Mutating an antibody Fv against the sulfur carrier protein ThiS

The target is ThiS, a small sulfur carrier protein from Gammaproteobacteria. Its sequence is: MEVLVNGETKQVSSDTLQSLLKELAFEGDFAVAVNSEFVPRSLYAEQAIQSGDQIDVLSPIAGG

The binder is an antibody Fv that starts as: VH: EVQLVESGAEVKKPGSSVKVSCKASGYTSGILVIHWVRQAPGQGLEWMGGIIIQIEAAYYAQKFQGRVTITADESTSTAYMELSSLRSEDTAVYYCARHDFPGPRTLDVWGQGTTVTVSS VL: QSALTQPASVSGSLGQSVTISCTGTSSDVGGSNKISWYQQHPGKAPNLMIYETTRASGVSNRFSGSKSGNTASLTISGLQAEDEADYYCSSIDSYGVAVFGGGTKLTVL

Structure prediction before any mutation:
Amino acid sequence: MEVLVNGETKQVSSDTLQSLLKELAFEGDFAVAVNSEFVPRSLYAEQAIQSGDQIDVLSPIAGG
Amino acid sequence: EVQLVESGAEVKKPGSSVKVSCKASGYTSGILVIHWVRQAPGQGLEWMGGIIIQIEAAYYAQKFQGRVTITADESTSTAYMELSSLRSEDTAVYYCARHDFPGPRTLDVWGQGTTVTVSS
Amino acid sequence: QSALTQPASVSGSLGQSVTISCTGTSSDVGGSNKISWYQQHPGKAPNLMIYETTRASGVSNRFSGSKSGNTASLTISGLQAEDEADYYCSSIDSYGVAVFGGGTKLTVL
């Protein structure tokens, strides 16, 4: 399926936010929103991902 | 409507520390991302760092790494910036500002500024 | 941390137009990073005016933003006395790192 991640189109096979974040190799502490709604870490496994979803990740890596 | 209110002005001696607070109210998103920006008299804006309050993830400009500590209290929606080993060149107005997330990556709401004066 | 370069000052007469430039590297301006513009009057906090080409809520349509290559531009048409202020460009990347330009003092003649 195809989703937007930080404004970029990505082809992904995951159907939950947890598996999507692992598939895209996000590590450490970050904030995530799906379709402009913040998703707490405790709900990552329950958050379904559908084609066309907008996923915003803020991953503060000090010194960038 | 989101509002940021900062703590009052501080007068400090060289070698001491200052801790500025930034209390948010009126926000409707599930997260709050706060940046700290300072401005010395007659100078430009200088980014110091930021924090994602709900996960207490702080990050710092390289220039301030080791002297600045940014913390938060999620229960009061308050961010804190502590600058240590103060020098006269740290005399500035210290602003907090909200990073619009998951919106455009902008600083769309600013505190009123906290004046910190470092003098001997 | 990358720098954004702005002219130190610009001036224009009442009713005219002025343009303030903001130049960076391809990673700062020309890449995926987006440029925002802030207005600051003396003694006041900065105020968000423009994100790329989109005006913040309540901002006059006399303010417009554009970008070409590694240079973003803020244009102010129909210059008014109240436009006399300092103007900063800025970007925030996906890691949350912000950078500011050095600021441009606009004088209205």

The site on ThiS includes the strand residues Ala31, Val32, Ala33, Asp56, Val57 and Leu58, along with loop residues such as Asp29, Phe30, Ser36, Glu37, Phe38, Ser59 and Pro60. Target residues carry no prefix, while H: and L: mark the binder's heavy and light chains. Numbering runs sequentially along each chain and follows no antibody scheme.

All structures and binding outcomes here are computed, not measured. Each variant is made from the best design so far, called the baseline, and compared with it.

Problem 1. H:Ile52 in CDR-H2 rests against Ala31, Leu58 and Pro60, and H:Pro102 in CDR-H3 against Ala33, Ser36 and Asp56. True or false: H:I52F + H:P102H would boost predicted affinity.

Solution. False; predicted affinity goes down, and the starting design remains the baseline. The variant cannot be placed reliably on ThiS, so its contacts are unknown. Both mutations bring in larger aromatic side chains that may crowd the interface, but their effects cannot be separated.

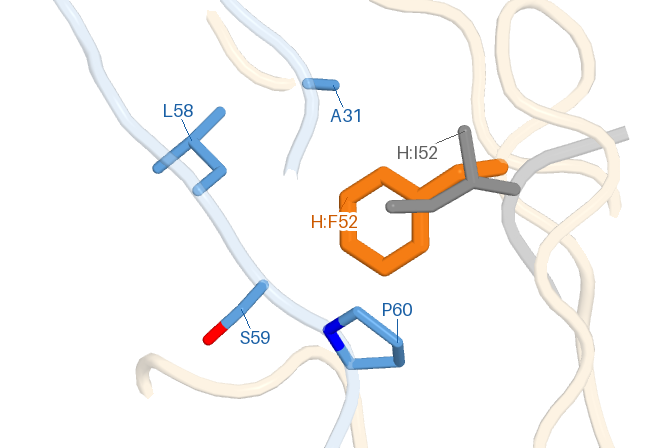
H:I52F is shown with the old side chain in gray, the new one in orange, and target residues Ala31, Leu58, Ser59 and Pro60 in blue. In every panel, a dashed line is a polar contact in that particular model; the text counts only contacts that most of the models share.

Problem 2. In CDR-L3, L:Tyr95 lies against Ile61, and L:Gly96 grazes Leu58. Does the L:Y95N + L:G96L variant show enhanced predicted affinity over the baseline?

Solution. Yes, predicted affinity is enhanced, and both mutations enter the baseline. L:Leu96 packs against Leu58, while L:Asn95 only brushes Ile61 and Ala62. The binder also shifts. In CDR-H1, H:Ser29 gains a backbone-to-backbone hydrogen bond with Phe38, and H:Ile31 reaches Val32 and Ala33. Meanwhile H:Val33 and H:His99 leave Leu58, and H:Ile52 leaves Ala31. Leucine offers a nonpolar surface that glycine lacks, which together with the reseated CDR-H1 may explain the gain, though neither mutation is tested alone.

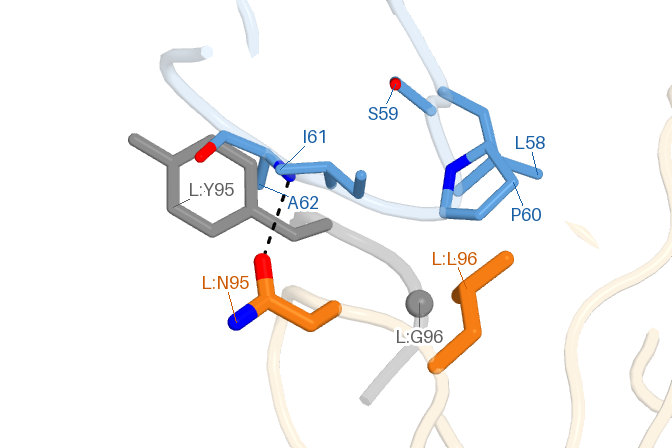
L:Y95N + L:G96L is shown with the target stretch from Leu58 to Ala62.

Problem 3. L:Val97 in CDR-L3 makes no consistent contact with ThiS. Does L:V97I reduce predicted affinity?

Solution. No, predicted affinity seems steady, and the baseline keeps valine. Isoleucine makes no consistent contact either, so its extra carbon probably has no target surface to cover.

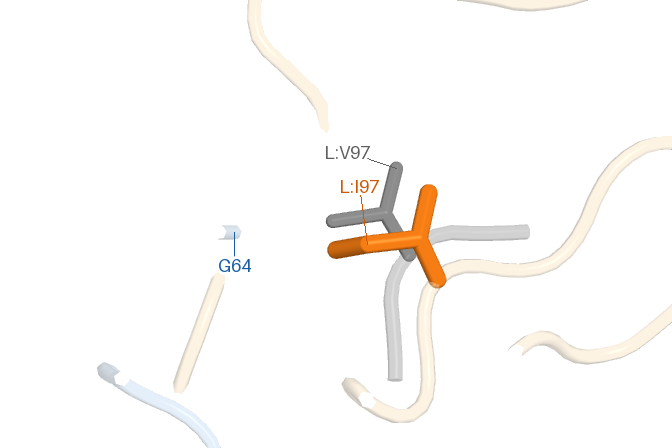
L:V97I is shown with target residue Gly64.

Problem 4. H:Ser29 hydrogen-bonds to the Phe38 backbone, and H:Ile31 sits against Ala31, Val32, Ala33 and Leu58. Would you keep the H:S29T + H:I31F variant or drop it?

Solution. Drop it; predicted binding suffers badly. No trustworthy model of the complex emerges. A rigid phenyl ring may not fit where isoleucine meets the strands, although threonine's added branch could also disturb the loop.

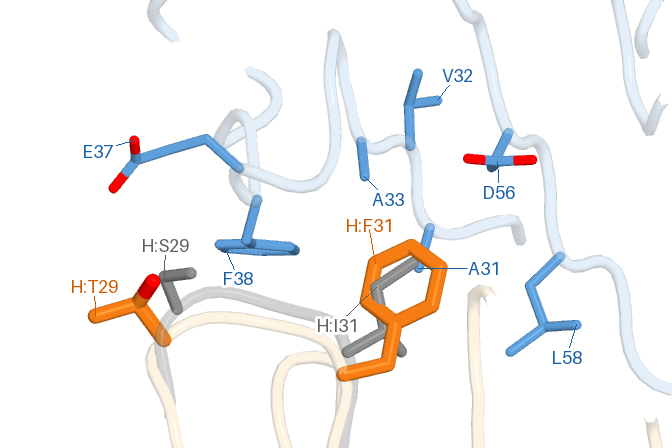
H:S29T + H:I31F is shown with target residues including Ala31, Val32, Ala33, Phe38 and Leu58.

Problem 5. H:Ile31 covers the nonpolar patch formed by Ala31, Val32, Ala33 and Leu58. Describe the change in predicted affinity resulting from H:I31Q.

Solution. Predicted affinity falls sharply, so isoleucine stays. Glutamine touches Ala31 and Phe38 but leaves the rest of the patch. As the binder moves, the H:Ser29 hydrogen bond breaks, H:Ile52 loses Leu58, and H:Gln54 loses Phe38. New CDR-H3 contacts, from H:His99 to Leu58 and from H:Phe101 to Ala31 and Val32, do not compensate. A polar amide is probably a poor match for this surface, since burying it without hydrogen-bond partners is costly.

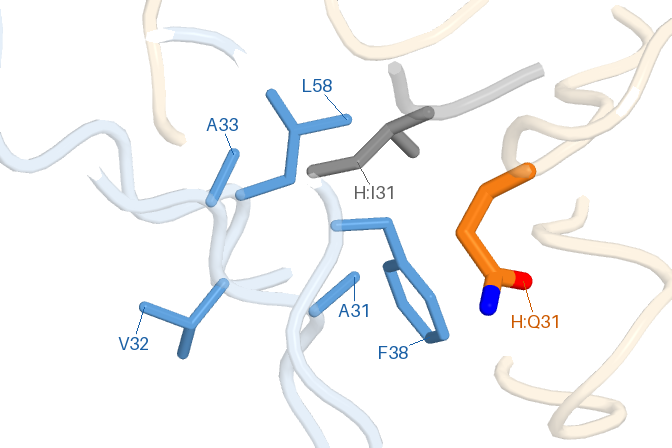
H:I31Q is shown with target residues Ala31, Val32, Ala33, Phe38 and Leu58.

Problem 6. The baseline still has H:Ser29 bonded to Phe38 and H:Ile31 on the nonpolar patch. True or false: H:S29K + H:I31M would boost predicted affinity.

Solution. False; predicted affinity goes down, and the variant is set aside. Methionine retains Ala31, Val32 and Leu58 but trades Ala33 for Phe38. Lysine merely skims Ser36, Glu37 and Phe38, without the backbone hydrogen bond. The loss could reflect that missing bond, a poorer fit of flexible methionine than of branched isoleucine, or both.

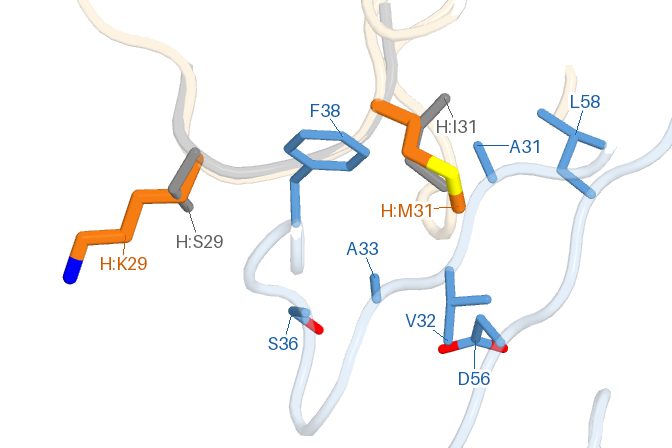
H:S29K + H:I31M is shown with target residues including Ala31, Val32, Ala33, Ser36, Phe38 and Leu58.

Problem 7. Phe38 meets both the backbone of H:Ser29 and, through packing, H:Gln54 in CDR-H2. Does the H:S29K + H:Q54G variant show enhanced predicted affinity over the baseline?

Solution. No, predicted affinity is diminished, and the baseline stands. Neither new residue stays in touch with ThiS. The binder shifts, taking H:Ile31 off Val32, Ala33 and Leu58, while CDR-H3 gains the same contacts as with H:I31Q. Releasing Phe38 may unseat CDR-H1 even when its isoleucine is intact, though either mutation could be responsible.

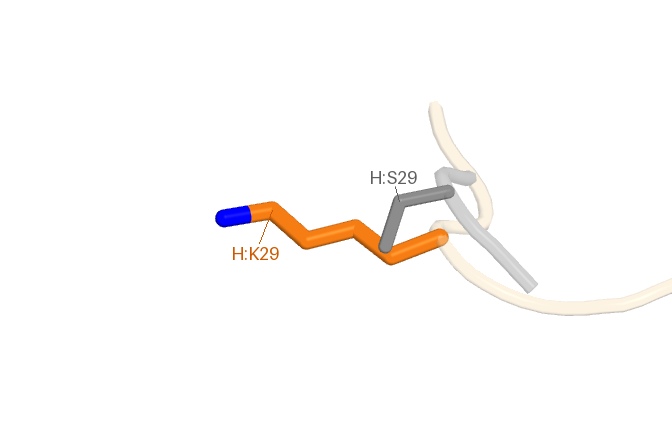
H:S29K is shown with the old binder laid onto the new pose and no target residue near enough to draw.

Problem 8. H:Ile31, branched at its beta carbon, contacts Ala31, Val32, Ala33 and Leu58. Does H:I31T reduce predicted affinity?

Solution. Yes, predicted affinity seems to decrease greatly, and isoleucine is retained. Threonine packs only against Phe38. In the shifted complex, the H:Ser29 hydrogen bond is gone, H:Ile55 loses Ala31, and CDR-H3 again picks up Ala31, Val32 and Leu58. Threonine shares isoleucine's branching but is smaller and bears a hydroxyl, which suggests that branching cannot substitute for nonpolar bulk.

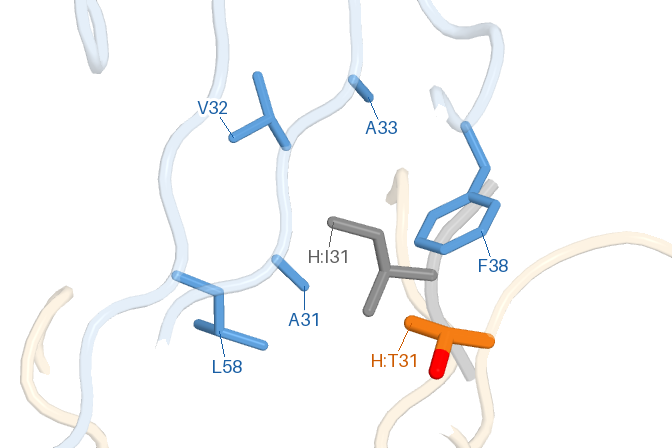
H:I31T is shown with target residues Ala31, Val32, Ala33, Phe38 and Leu58.

Problem 9. H:Ile55 in CDR-H2 lies along Asp29, Phe30 and Ala31, and L:Leu96 touches Leu58. Would you keep the H:I55V + L:L96N variant or drop it?

Solution. Drop it; predicted binding suffers severely, and the binder's placement is too uncertain to assign contacts. Valine shortens one hydrophobic side chain, and asparagine makes another polar. Reduced nonpolar packing is a plausible cause, with each mutation's share unknown.

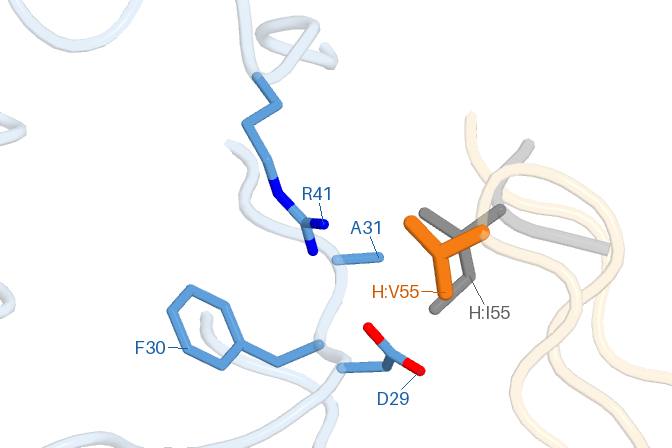
H:I55V is shown with target residues Asp29, Phe30, Ala31 and Arg41.

Problem 10. H:Ile31 occupies the nonpolar patch, while L:Asn95 lightly touches Ile61 and Ala62. Describe the change in predicted affinity resulting from H:I31T + L:N95F.

Solution. Predicted affinity falls steeply, and neither mutation is kept. There is no dependable pose to inspect. H:I31T already causes a large predicted loss alone, so it probably suffices to explain this one. Restoring an aromatic ring at L:95 does not rescue it.

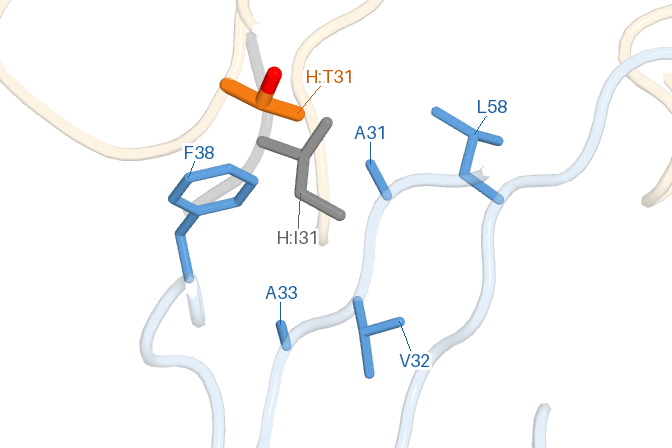
H:I31T from this pair is shown with target residues Ala31, Val32, Ala33, Phe38 and Leu58.

Problem 11. H:His99 in CDR-H3 touches Leu58 in the starting design but has no lasting target contact in the baseline. True or false: H:H99Q would boost predicted affinity.

Solution. False; predicted affinity goes down, and the baseline is unchanged. Glutamine has no lasting target contact either, so the contacts do not explain the result. One possibility is that the histidine ring helps support the loop.

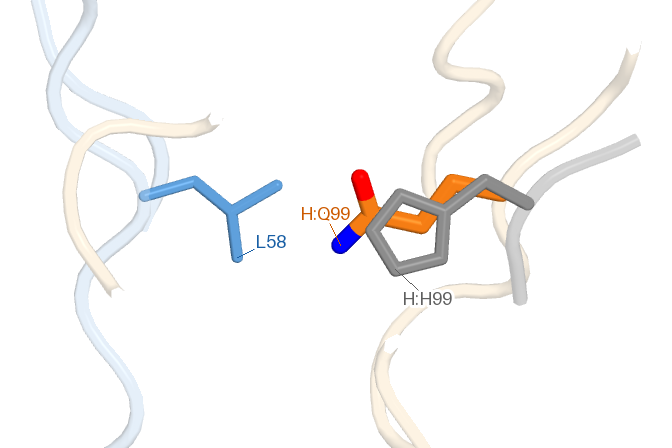
H:H99Q is shown with target residue Leu58.

Problem 12. H:Ile52 now rests on Leu58 and Pro60. Does the H:I52H variant show enhanced predicted affinity over the baseline?

Solution. No, predicted affinity is greatly diminished, and the variant is discarded. It settles into no convincing position on ThiS. A flat, polar imidazole probably matches leucine and proline less well than an aliphatic side chain does. The earlier variant containing H:I52F also lost ground, so shape may matter along with polarity.

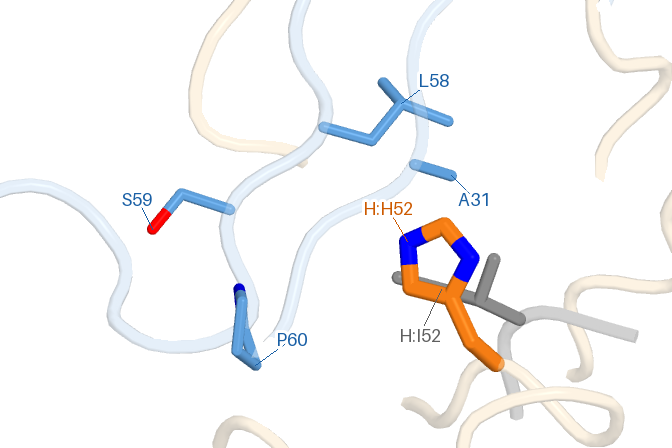
H:I52H is shown with target residues Ala31, Leu58, Ser59 and Pro60.

Problem 13. H:His99 remains without a consistent partner on the target. Does H:H99F reduce predicted affinity?

Solution. No, predicted affinity seems to increase, and H:H99F joins the baseline. Phenylalanine also has no consistent target partner, and the only contact change of note is that H:Pro102 leaves Ser36, so direct contacts do not account for the gain. A hydrophobic ring may pack better within the antibody and steady CDR-H3. That inference also fits the decline with glutamine, which is polar and has no ring.

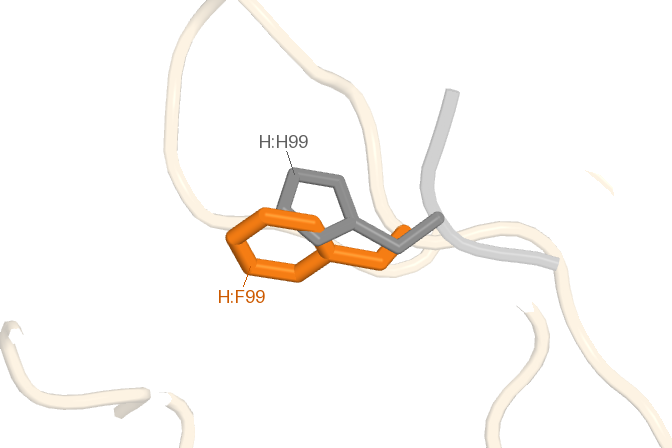
H:H99F is shown with no target residue near enough to draw.

Problem 14. In this baseline, H:Ser29 still bonds to Phe38, and H:Ile31 still covers Ala31, Val32, Ala33 and Leu58. Would you keep the H:S29I + H:I31R variant or drop it?

Solution. Drop it; predicted binding suffers heavily. Neither new residue holds a target contact, and the binder moves, pulling H:Ala57 off Pro60. H:Phe101 gains Ala33, H:Pro102 regains Ser36, and L:Asn95 forms a backbone hydrogen bond with Ile61, but these do not offset the loss. Long, charged arginine probably cannot settle on the nonpolar patch, although H:S29I may contribute too.

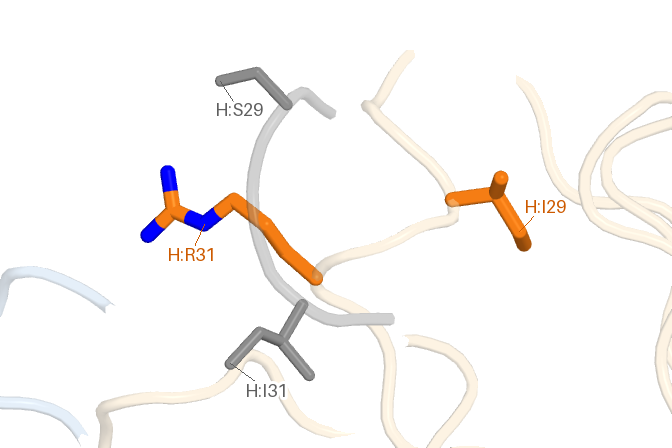
H:S29I + H:I31R is shown with the old binder laid onto the new pose and no target residue near enough to draw.

Problem 15. H:Ile55 contacts Asp29, Phe30 and Ala31, and H:Pro102 contacts Asp56. Describe the change in predicted affinity resulting from H:I55L + H:P102M.

Solution. Predicted affinity falls, and the baseline stays. Both new residues keep the old contacts, with leucine adding Pro60 and methionine adding Ser36. H:Ser29 also gains a hydrogen bond to Glu37, while L:Leu96 loses the contact with Pro60 that it has in the baseline. These changes do not readily explain the decline. Replacing proline may loosen CDR-H3, or leucine may displace the light chain from Pro60.

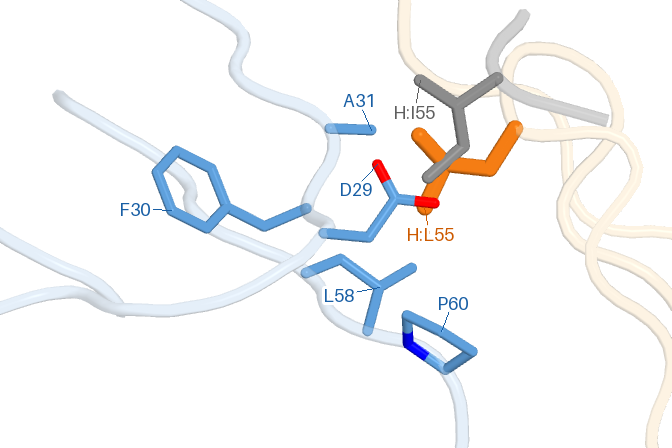
H:I55L is shown with target residues Asp29, Phe30, Ala31, Leu58 and Pro60.

The best design overall carries H:H99F + L:Y95N + L:G96L. It is predicted to bind far better than the starting design, with moderate confidence in the modelled interface. Its sequence is: VH: EVQLVESGAEVKKPGSSVKVSCKASGYTSGILVIHWVRQAPGQGLEWMGGIIIQIEAAYYAQKFQGRVTITADESTSTAYMELSSLRSEDTAVYYCARFDFPGPRTLDVWGQGTTVTVSS VL: QSALTQPASVSGSLGQSVTISCTGTSSDVGGSNKISWYQQHPGKAPNLMIYETTRASGVSNRFSGSKSGNTASLTISGLQAEDEADYYCSSIDSNLVAVFGGGTKLTVL

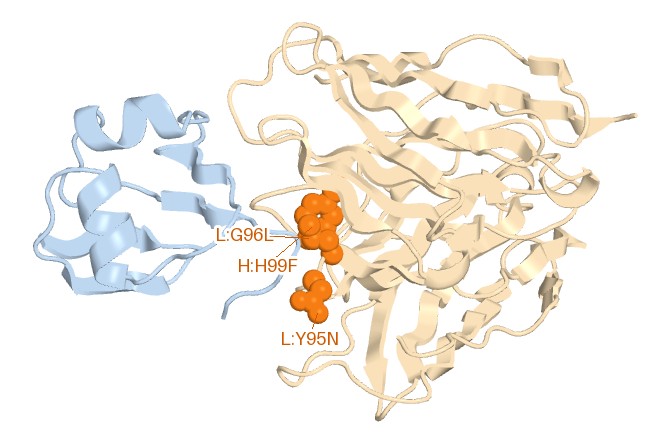
The whole final complex is shown with ThiS in pale blue, the binder in pale orange, and the side chains that differ from the start as orange spheres.

The predictions favor a binder that surrounds Ala31, Leu58 and Pro60 with aliphatic side chains. The clearest cases, each supported by single mutations, are H:Ile31 on Ala31, Val32, Ala33 and Leu58, and H:Ile52 on Leu58, Ser59 and Pro60. Paired mutations give less direct support to H:Ile55 along Asp29 to Ala31, and to L:Leu96 on Leu58 and Pro60, with L:Asn95 beside it.

Around this core, the favored design holds Phe38 through the backbone of the small H:Ser29 and the packing of H:Gln54, and it sets H:Pro102 against Asp56. H:Phe101 covers Asp56 and Leu58, and H:Ala57 and H:Tyr59 meet Pro60, although no variant tests these three. At H:99, the predictions prefer a hydrophobic ring even without direct target contact.

They disfavor polar side chains at H:31 and H:52, and variants that put aromatic rings at either position, or methionine or arginine at H:31, also fare poorly. Above all, they argue against unseating CDR-H1 from the nonpolar patch and the Phe38 backbone, since contacts gained elsewhere never make up for that loss in these variants.